# Designing a minibinder against a bacterial MarR family transcriptional regulator

Target sequence: MSVPQFDAVIHAPGRLQICAILSAAEEAEFATIREAIAVSDSVLSKHLKQLEDAGYIKLRKQAAAGRQRTWAAFTPQGRRAFAAHVAELTRLAGMVEPTRLGEGFSG

Starting binder: MSREMKEYLYRNLSFAVQLLAYIVGEKRKANGSGKLRGPPEAAAAAIEKLARLAPKLRRAVRRLRRELEAQ

Structure prediction before any mutation:
Amino acid sequence: MSVPQFDAVIHAPGRLQICAILSAAEEAEFATIREAIAVSDSVLSKHLKQLEDAGYIKLRKQAAAGRQRTWAAFTPQGRRAFAAHVAELTRLAGMVEPTRLGEGFSG
Amino acid sequence: MSREMKEYLYRNLSFAVQLLAYIVGEKRKANGSGKLRGPPEAAAAAIEKLARLAPKLRRAVRRLRRELEAQ
């Protein structure tokens, strides 16, 4: 068994946090994501484009009364990819620290 | 597990735990009053899942650090 493979689109500064936010919502506004992960507009735009290019999110722009709002949501593919990433992190944590249960055996 | 694998996992799991704990702990501004949309129950379940993962990751990271320092 060689090196585990992480999804490089998800497993990155900013993008892991974006995915965590989107996992807890059906959609999130750009400004809300920016504030939550504390990055500039340009950094967030780049992360969202990378997620969009991977097919993991969709973006909606909404113009209203002289202002523009952008919303992000997981696609089904993106939601599955993040769920798989979380499952892999869980598996690796259990492999390294195998026991909530079994570590109690002396060894 | 080889030293190279322990270093790889240490780096990647440390990264994950810091980012996930941050999001779980700083969600106060991201709670849904029109800026996040979706069922509150699903949001709470997703956040709880991440909150339970973070301590598992933290323990694994501590074990990896200890093993790497012993080599």

All structures and outcomes described here were computed, and none was measured in an experiment.

## The two binder helices

The first design combined I23Q, A46N and A60E and was predicted to be strongly deleterious. In the starting binder, I23 lay against target Q17 and I21, A46 against target A24, and A60 against target A93 and V96. The variant could not be placed reliably on the target. Polar groups probably suited these largely nonpolar patches poorly, but no single substitution could be blamed. The starting sequence remained the working design.

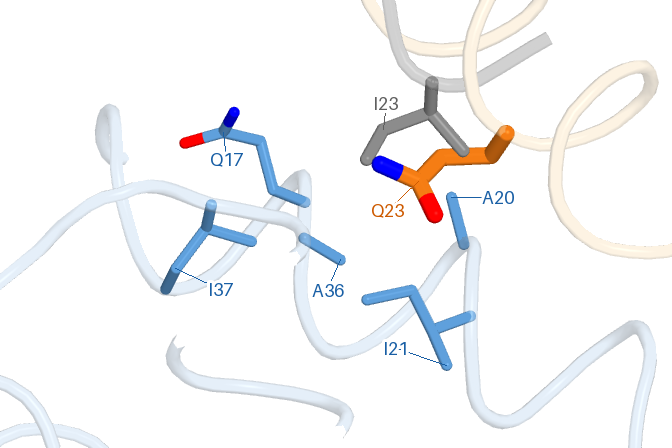
Binder I23Q near target Q17, A20, I21 and A36, with the old side chain in gray, the new one in orange and target residues in blue. Each close-up shows one of several predicted models, with close polar atoms joined by dashes; some don't hold up in repeat predictions, and the text doesn't count them.

K49W, in the second helix, also underperformed by a wide margin in silico. The lysine had only grazed target V86, and the tryptophan found no lasting partner. Binder L50 lost target F82 while binder I23 gained target A20, small shifts that did not explain so large a penalty.

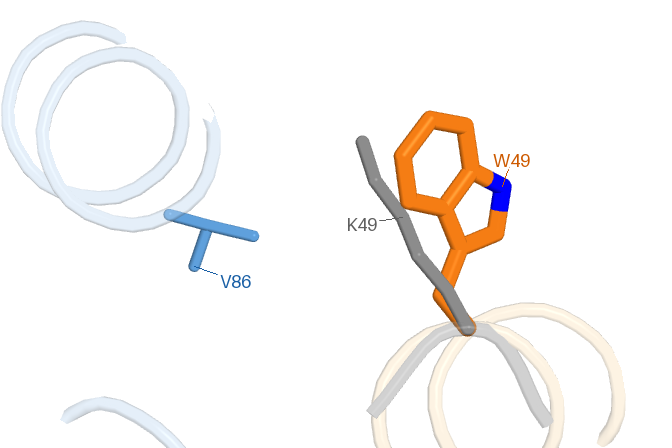
Binder K49W beside target V86.

L19E, in the first helix, was predicted to be beneficial. The glutamate kept the leucine's packing against target L16 and Q17, added a hydrogen bond to the backbone of target G14, and bonded through its own backbone to Q17. G14 lies just ahead of a target helix, where an exposed amide could plausibly welcome a carboxylate. Binder F15 also reached target L16, and binder Y22 bonded to the backbone of target A36. This became the working design.

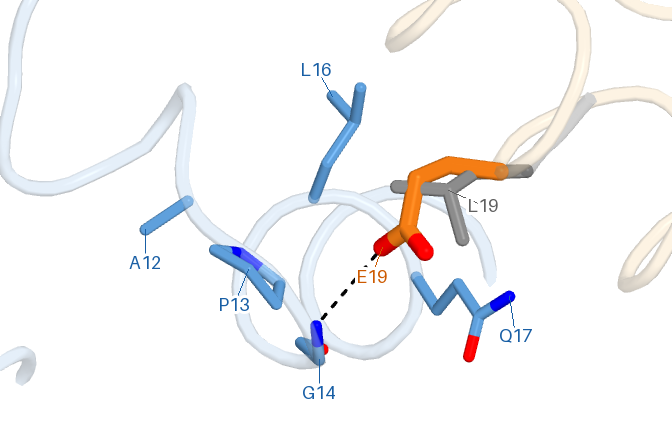
Binder L19E among target A12, P13, G14, L16 and Q17.

A46V was predicted to be neutral and was not kept. Valine extended the alanine's contact with target A24 to the neighbouring S23, but binder L50 lost target F82, so gain and loss may have cancelled.

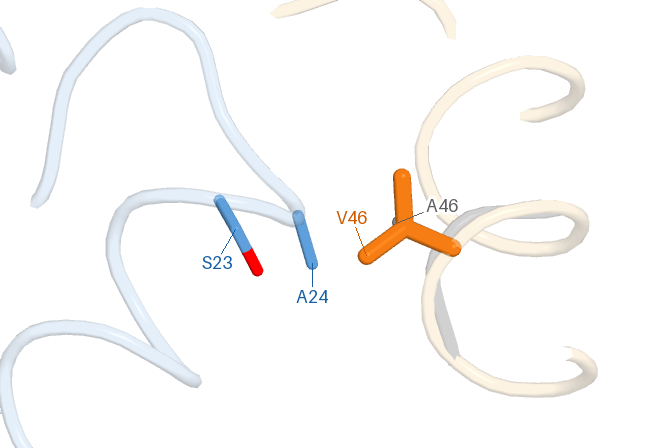
Binder A46V against target S23 and A24.

With L13K, the design fell far behind in silico. Binder L13 had rested on target L92, and the lysine variant had no dependable placement. The likely cost was that of putting a charge into a contact between two leucines.

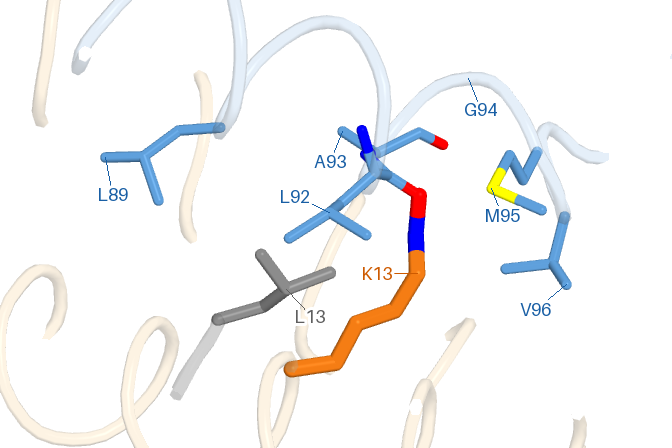
Binder L13K facing the target segment that includes L89, L92 and V96.

## The helix flanks and the connecting loop

Together, Y8W, S33A and A46I were predicted to be neutral, and none was carried forward. Binder Y8 had covered target V3, P4 and F6 and hydrogen bonded to the P4 backbone. Tryptophan kept only F6, and binder M5 also let go of target V3 and P4. Binder position 33 had no steady partner either way. Possibly in compensation, I46 spanned target S23 and A24, and binder L50 reached target V86.

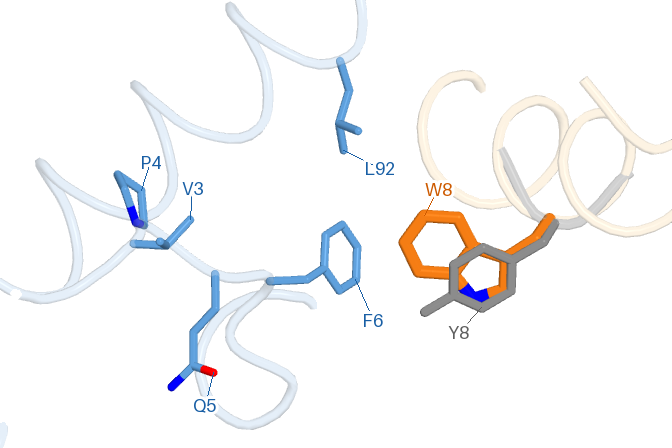
Binder Y8W beside target V3, P4, Q5, F6 and L92.

The design carrying I23V, K35E and L50Y underperformed the working design in silico. In the binder loop, E35 turned a like-charge approach to target R69 into a salt bridge and touched target W71. Binder Y50 kept target A20 and F82 and added a hydrogen bond to target S23. However, the shorter V23 gave up target I21 and A36 for A20, and binder I47 lost target A24. The lost packing may have outweighed the new polar contacts, although the three effects could not be separated.

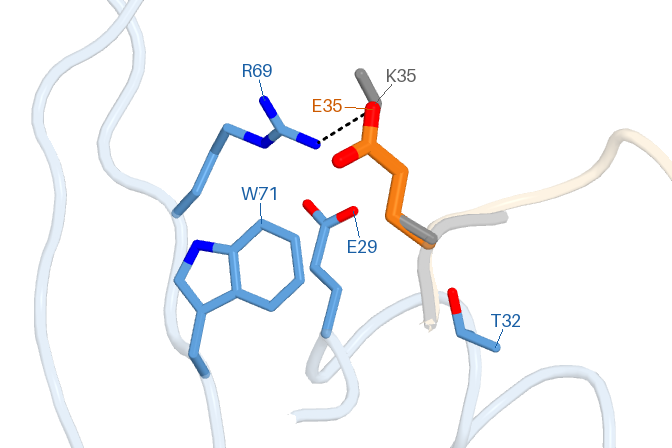
Binder K35E with target E29, T32, R69 and W71.

A46M was predicted to be deleterious. Methionine touched target S23 instead of A24, whereas valine and isoleucine had held both, suggesting that a long side chain fitted this spot less well. Packing was also lost between binder N12, P39 and L50 and target H11, E26 and F82, respectively.

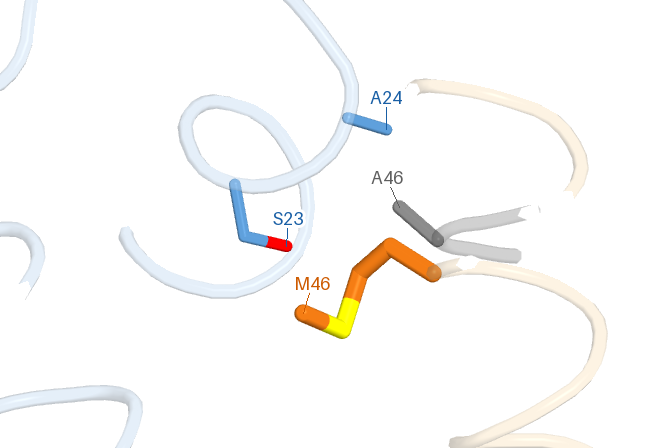
Binder A46M next to target S23 and A24.

## The centre of the interface

Combining E19H, L53F and L57F was predicted to be highly deleterious, and no trustworthy model of the complex emerged. Histidine removed the carboxylate that had bonded to target G14. The phenylalanines replaced two leucines lying along a target helix, L53 on L89 and T90 and L57 on L89. Either the missing bond or the added bulk could have been responsible.

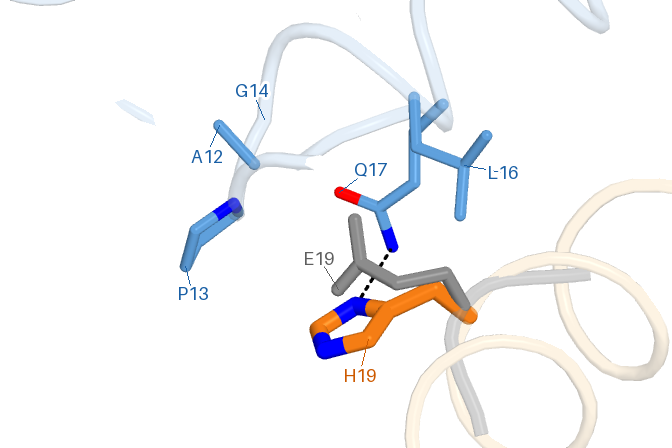
Binder E19H near target P13, G14, L16 and Q17.

E19Y, made alone, underperformed severely in silico. Tyrosine leaned on target P13 and Q17 but lost the contact with target L16 and the hydrogen bonds to G14 and Q17. The bond from binder Y22 to target A36 went too. Since glutamate had also outperformed leucine, this site appeared to favor a carboxylate near the target backbone over nonpolar or aromatic surface.

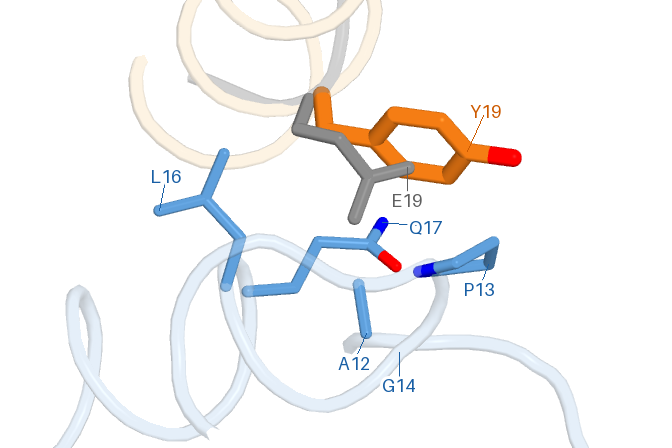
Binder E19Y with target P13, G14, L16 and Q17.

A design with G38L, L53Y and L57I was also predicted to be strongly deleterious. In the binder loop, G38 had brushed target E26, and leucine made no stable contact. Y53 held only target T90 and I57 moved to target A93, so both left target L89. Binder L13 shifted from target L92 to L89, and binder N12 lost its backbone bond to target H11. The original leucines probably fitted better, though losing a flexible glycine may also have mattered.

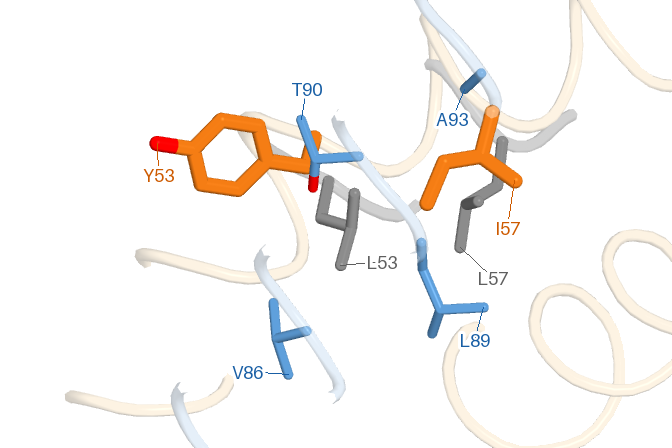
Binder L53Y and L57I along target V86, L89, T90 and A93.

Y8F, A16W and L50F together greatly underperformed in silico. Binder A16 had touched only target L89, whereas tryptophan also reached target L16, F82, H85 and V86 and hydrogen bonded to H85. Yet binder L13 lost target L92 and binder N12 lost its backbone bond to target H11, as if the ring had wedged the surfaces apart. F50 kept the leucine's partners, but F8 retained only target F6, so the tryptophan was not the only suspect.

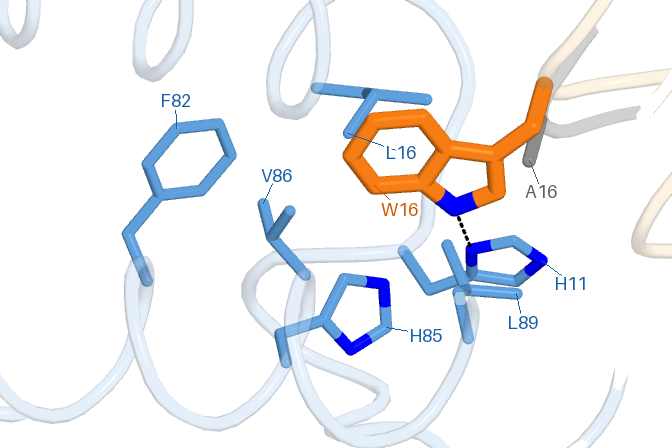
Binder A16W among target H11, L16, F82, H85, V86 and L89.

L13R was predicted to be strongly deleterious. As with lysine, replacing the leucine that met target L92 left the binder without a well-defined position. Two charged residues giving the same result pointed to a need for a hydrophobic side chain here.

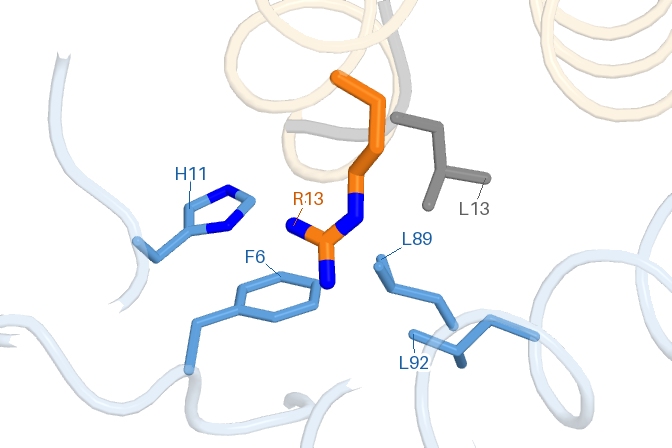
Binder L13R, laid onto the earlier design's pose, near target F6, H11, L89 and L92.

## The patches around target A36 and A24

Y22H was neutral in the predictions, and the working design kept its tyrosine. Histidine preserved the hydrogen bond to the backbone of target A36 while losing contact with target Q17, which suggested that this bit of packing contributed little.

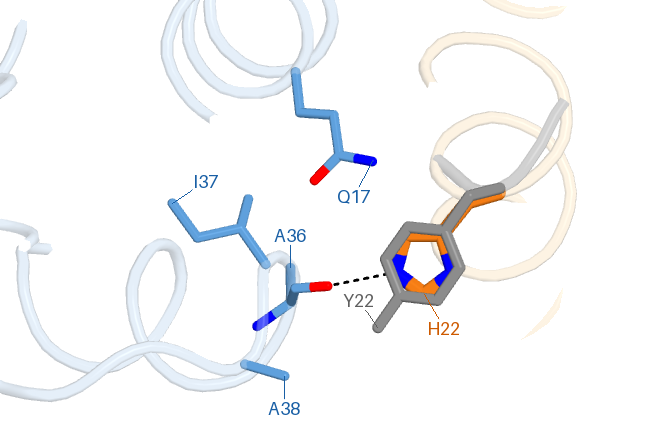
Binder Y22H beside target Q17, A36, I37 and A38.

The combination of K27A, A43G and A46V outperformed the working design in silico. Binder K27 had only skimmed target A24, and alanine had no steady contact. G43 largely withdrew from A24, while V46 covered both target S23 and A24. Elsewhere, binder E19 gained a hydrogen bond to target Q17, and binder I23 and E26 gained target A20 and A36, respectively, although binder L20 and L36 lost some packing. A46V alone had been neutral, so trimming the other side chains, with or without help from the valine, may have let the helices settle better. All three substitutions joined L19E in the working design.

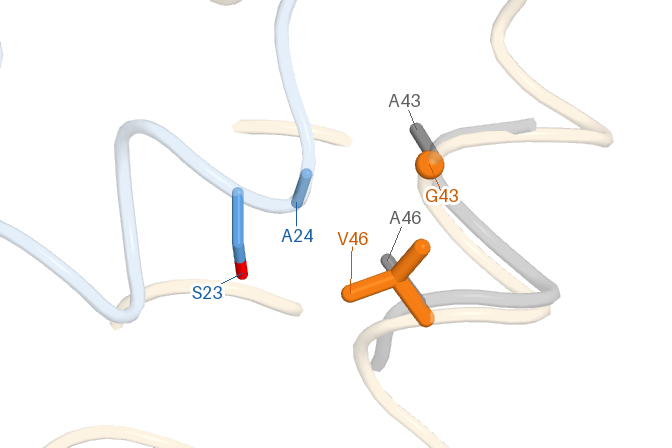
Binder A46V and A43G opposite target S23 and A24.

## The surface around target L92

L9F, A16L and L53I were jointly predicted to be highly deleterious. Binder L9 had touched target L92, and phenylalanine added target P4, M95 and V96. The leucine at binder position 16 added target H11 and L16 to L89, and I53 kept target L89 and T90. Meanwhile, binder E19 lost its bond to target G14 and its backbone bond to target Q17. Extra bulk may have displaced this polar anchor, a loss the new packing apparently did not repay.

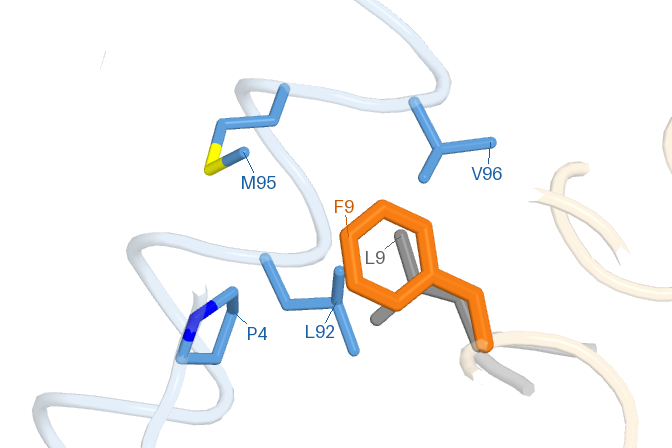
Binder L9F among target P4, L92, M95 and V96.

A60L came out neutral in silico and was not adopted. Leucine kept the alanine's contact with target V96 and exchanged target A93 for L92. Changes along the first binder helix ran both ways: L13 gained target F6, for example, while A16 lost target L89. The site seemed to have room for a larger nonpolar residue without rewarding it.

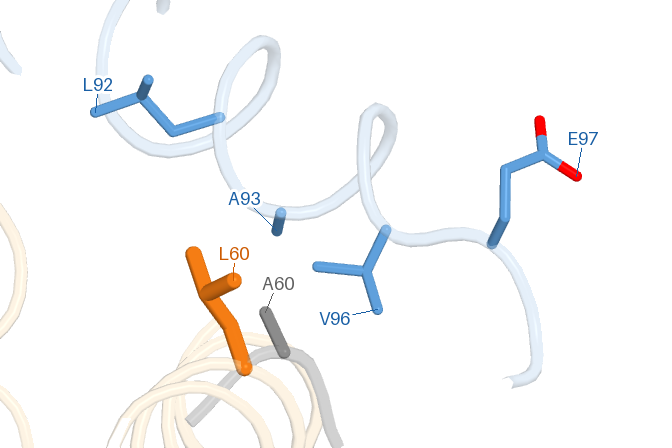
Binder A60L near target L92, A93, V96 and E97.

A design with Y8W, L13R and R37K underperformed heavily in silico. W8 kept target V3, P4 and F6 but lacked the tyrosine's hydrogen bond. R13 lay among target F6, L89 and L92, a greasy setting for a charge. K37 preserved the backbone pairing with target E26 and E27 but lost the salt bridge to E27. Given its earlier effect alone, L13R was the likeliest cause, though the others may have contributed.

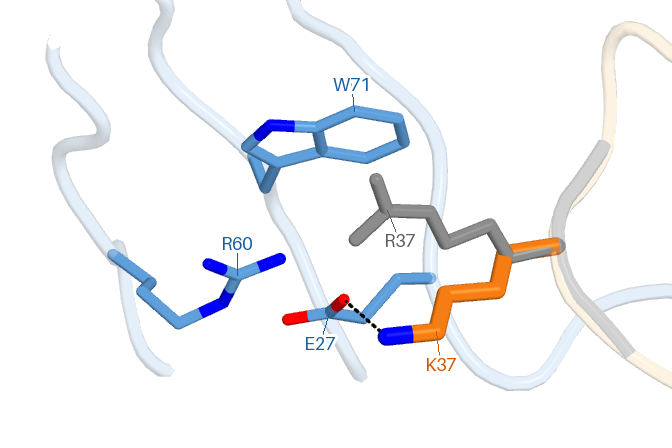
Binder R37K with target E27, R60 and W71.

## The interface as a whole

The best design carried L19E, K27A, A43G and A46V. It far outperformed the starting binder in silico, and its interface was modelled with confidence.

Final binder: MSREMKEYLYRNLSFAVQELAYIVGEARKANGSGKLRGPPEAGAAVIEKLARLAPKLRRAVRRLRRELEAQ

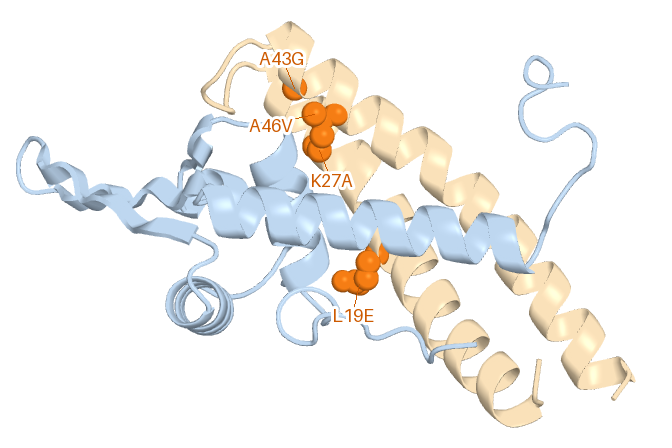
The final complex, with the target in pale blue, the binder in pale orange and the side chains that differ from the start as orange spheres.

The predictions favored a close-fitting hydrophobic face held in register by a few polar contacts. On the binder, that meant leucine at 13 against target L92, leucines at 53 and 57 against target L89, isoleucine at 23 against target I21, and leucine at 50 against target F82. Of these, only position 13 was tested alone. Position 46 accepted alanine or a branched residue over target A24, and the best design paired valine there with small residues at 27 and 43.

The clearest polar preference was for glutamate at binder position 19, bonded to the backbone of target G14 and to Q17. The best model also retained hydrogen bonds from binder Y8 to target P4, N12 to target H11 and Y22 to target A36, with histidine an acceptable alternative at 22. In the binder loop, R37 paired with the target strand at E26 and E27.

The predictions argued against a positive charge at binder position 13, an aromatic ring at 19, methionine at 46 and tryptophan at 49. Bulky residues at 16 and aromatics at 53 appeared only in combinations, all of which fared badly. Additional contacts did not rescue those designs in which the existing packing and backbone hydrogen bonds were disturbed.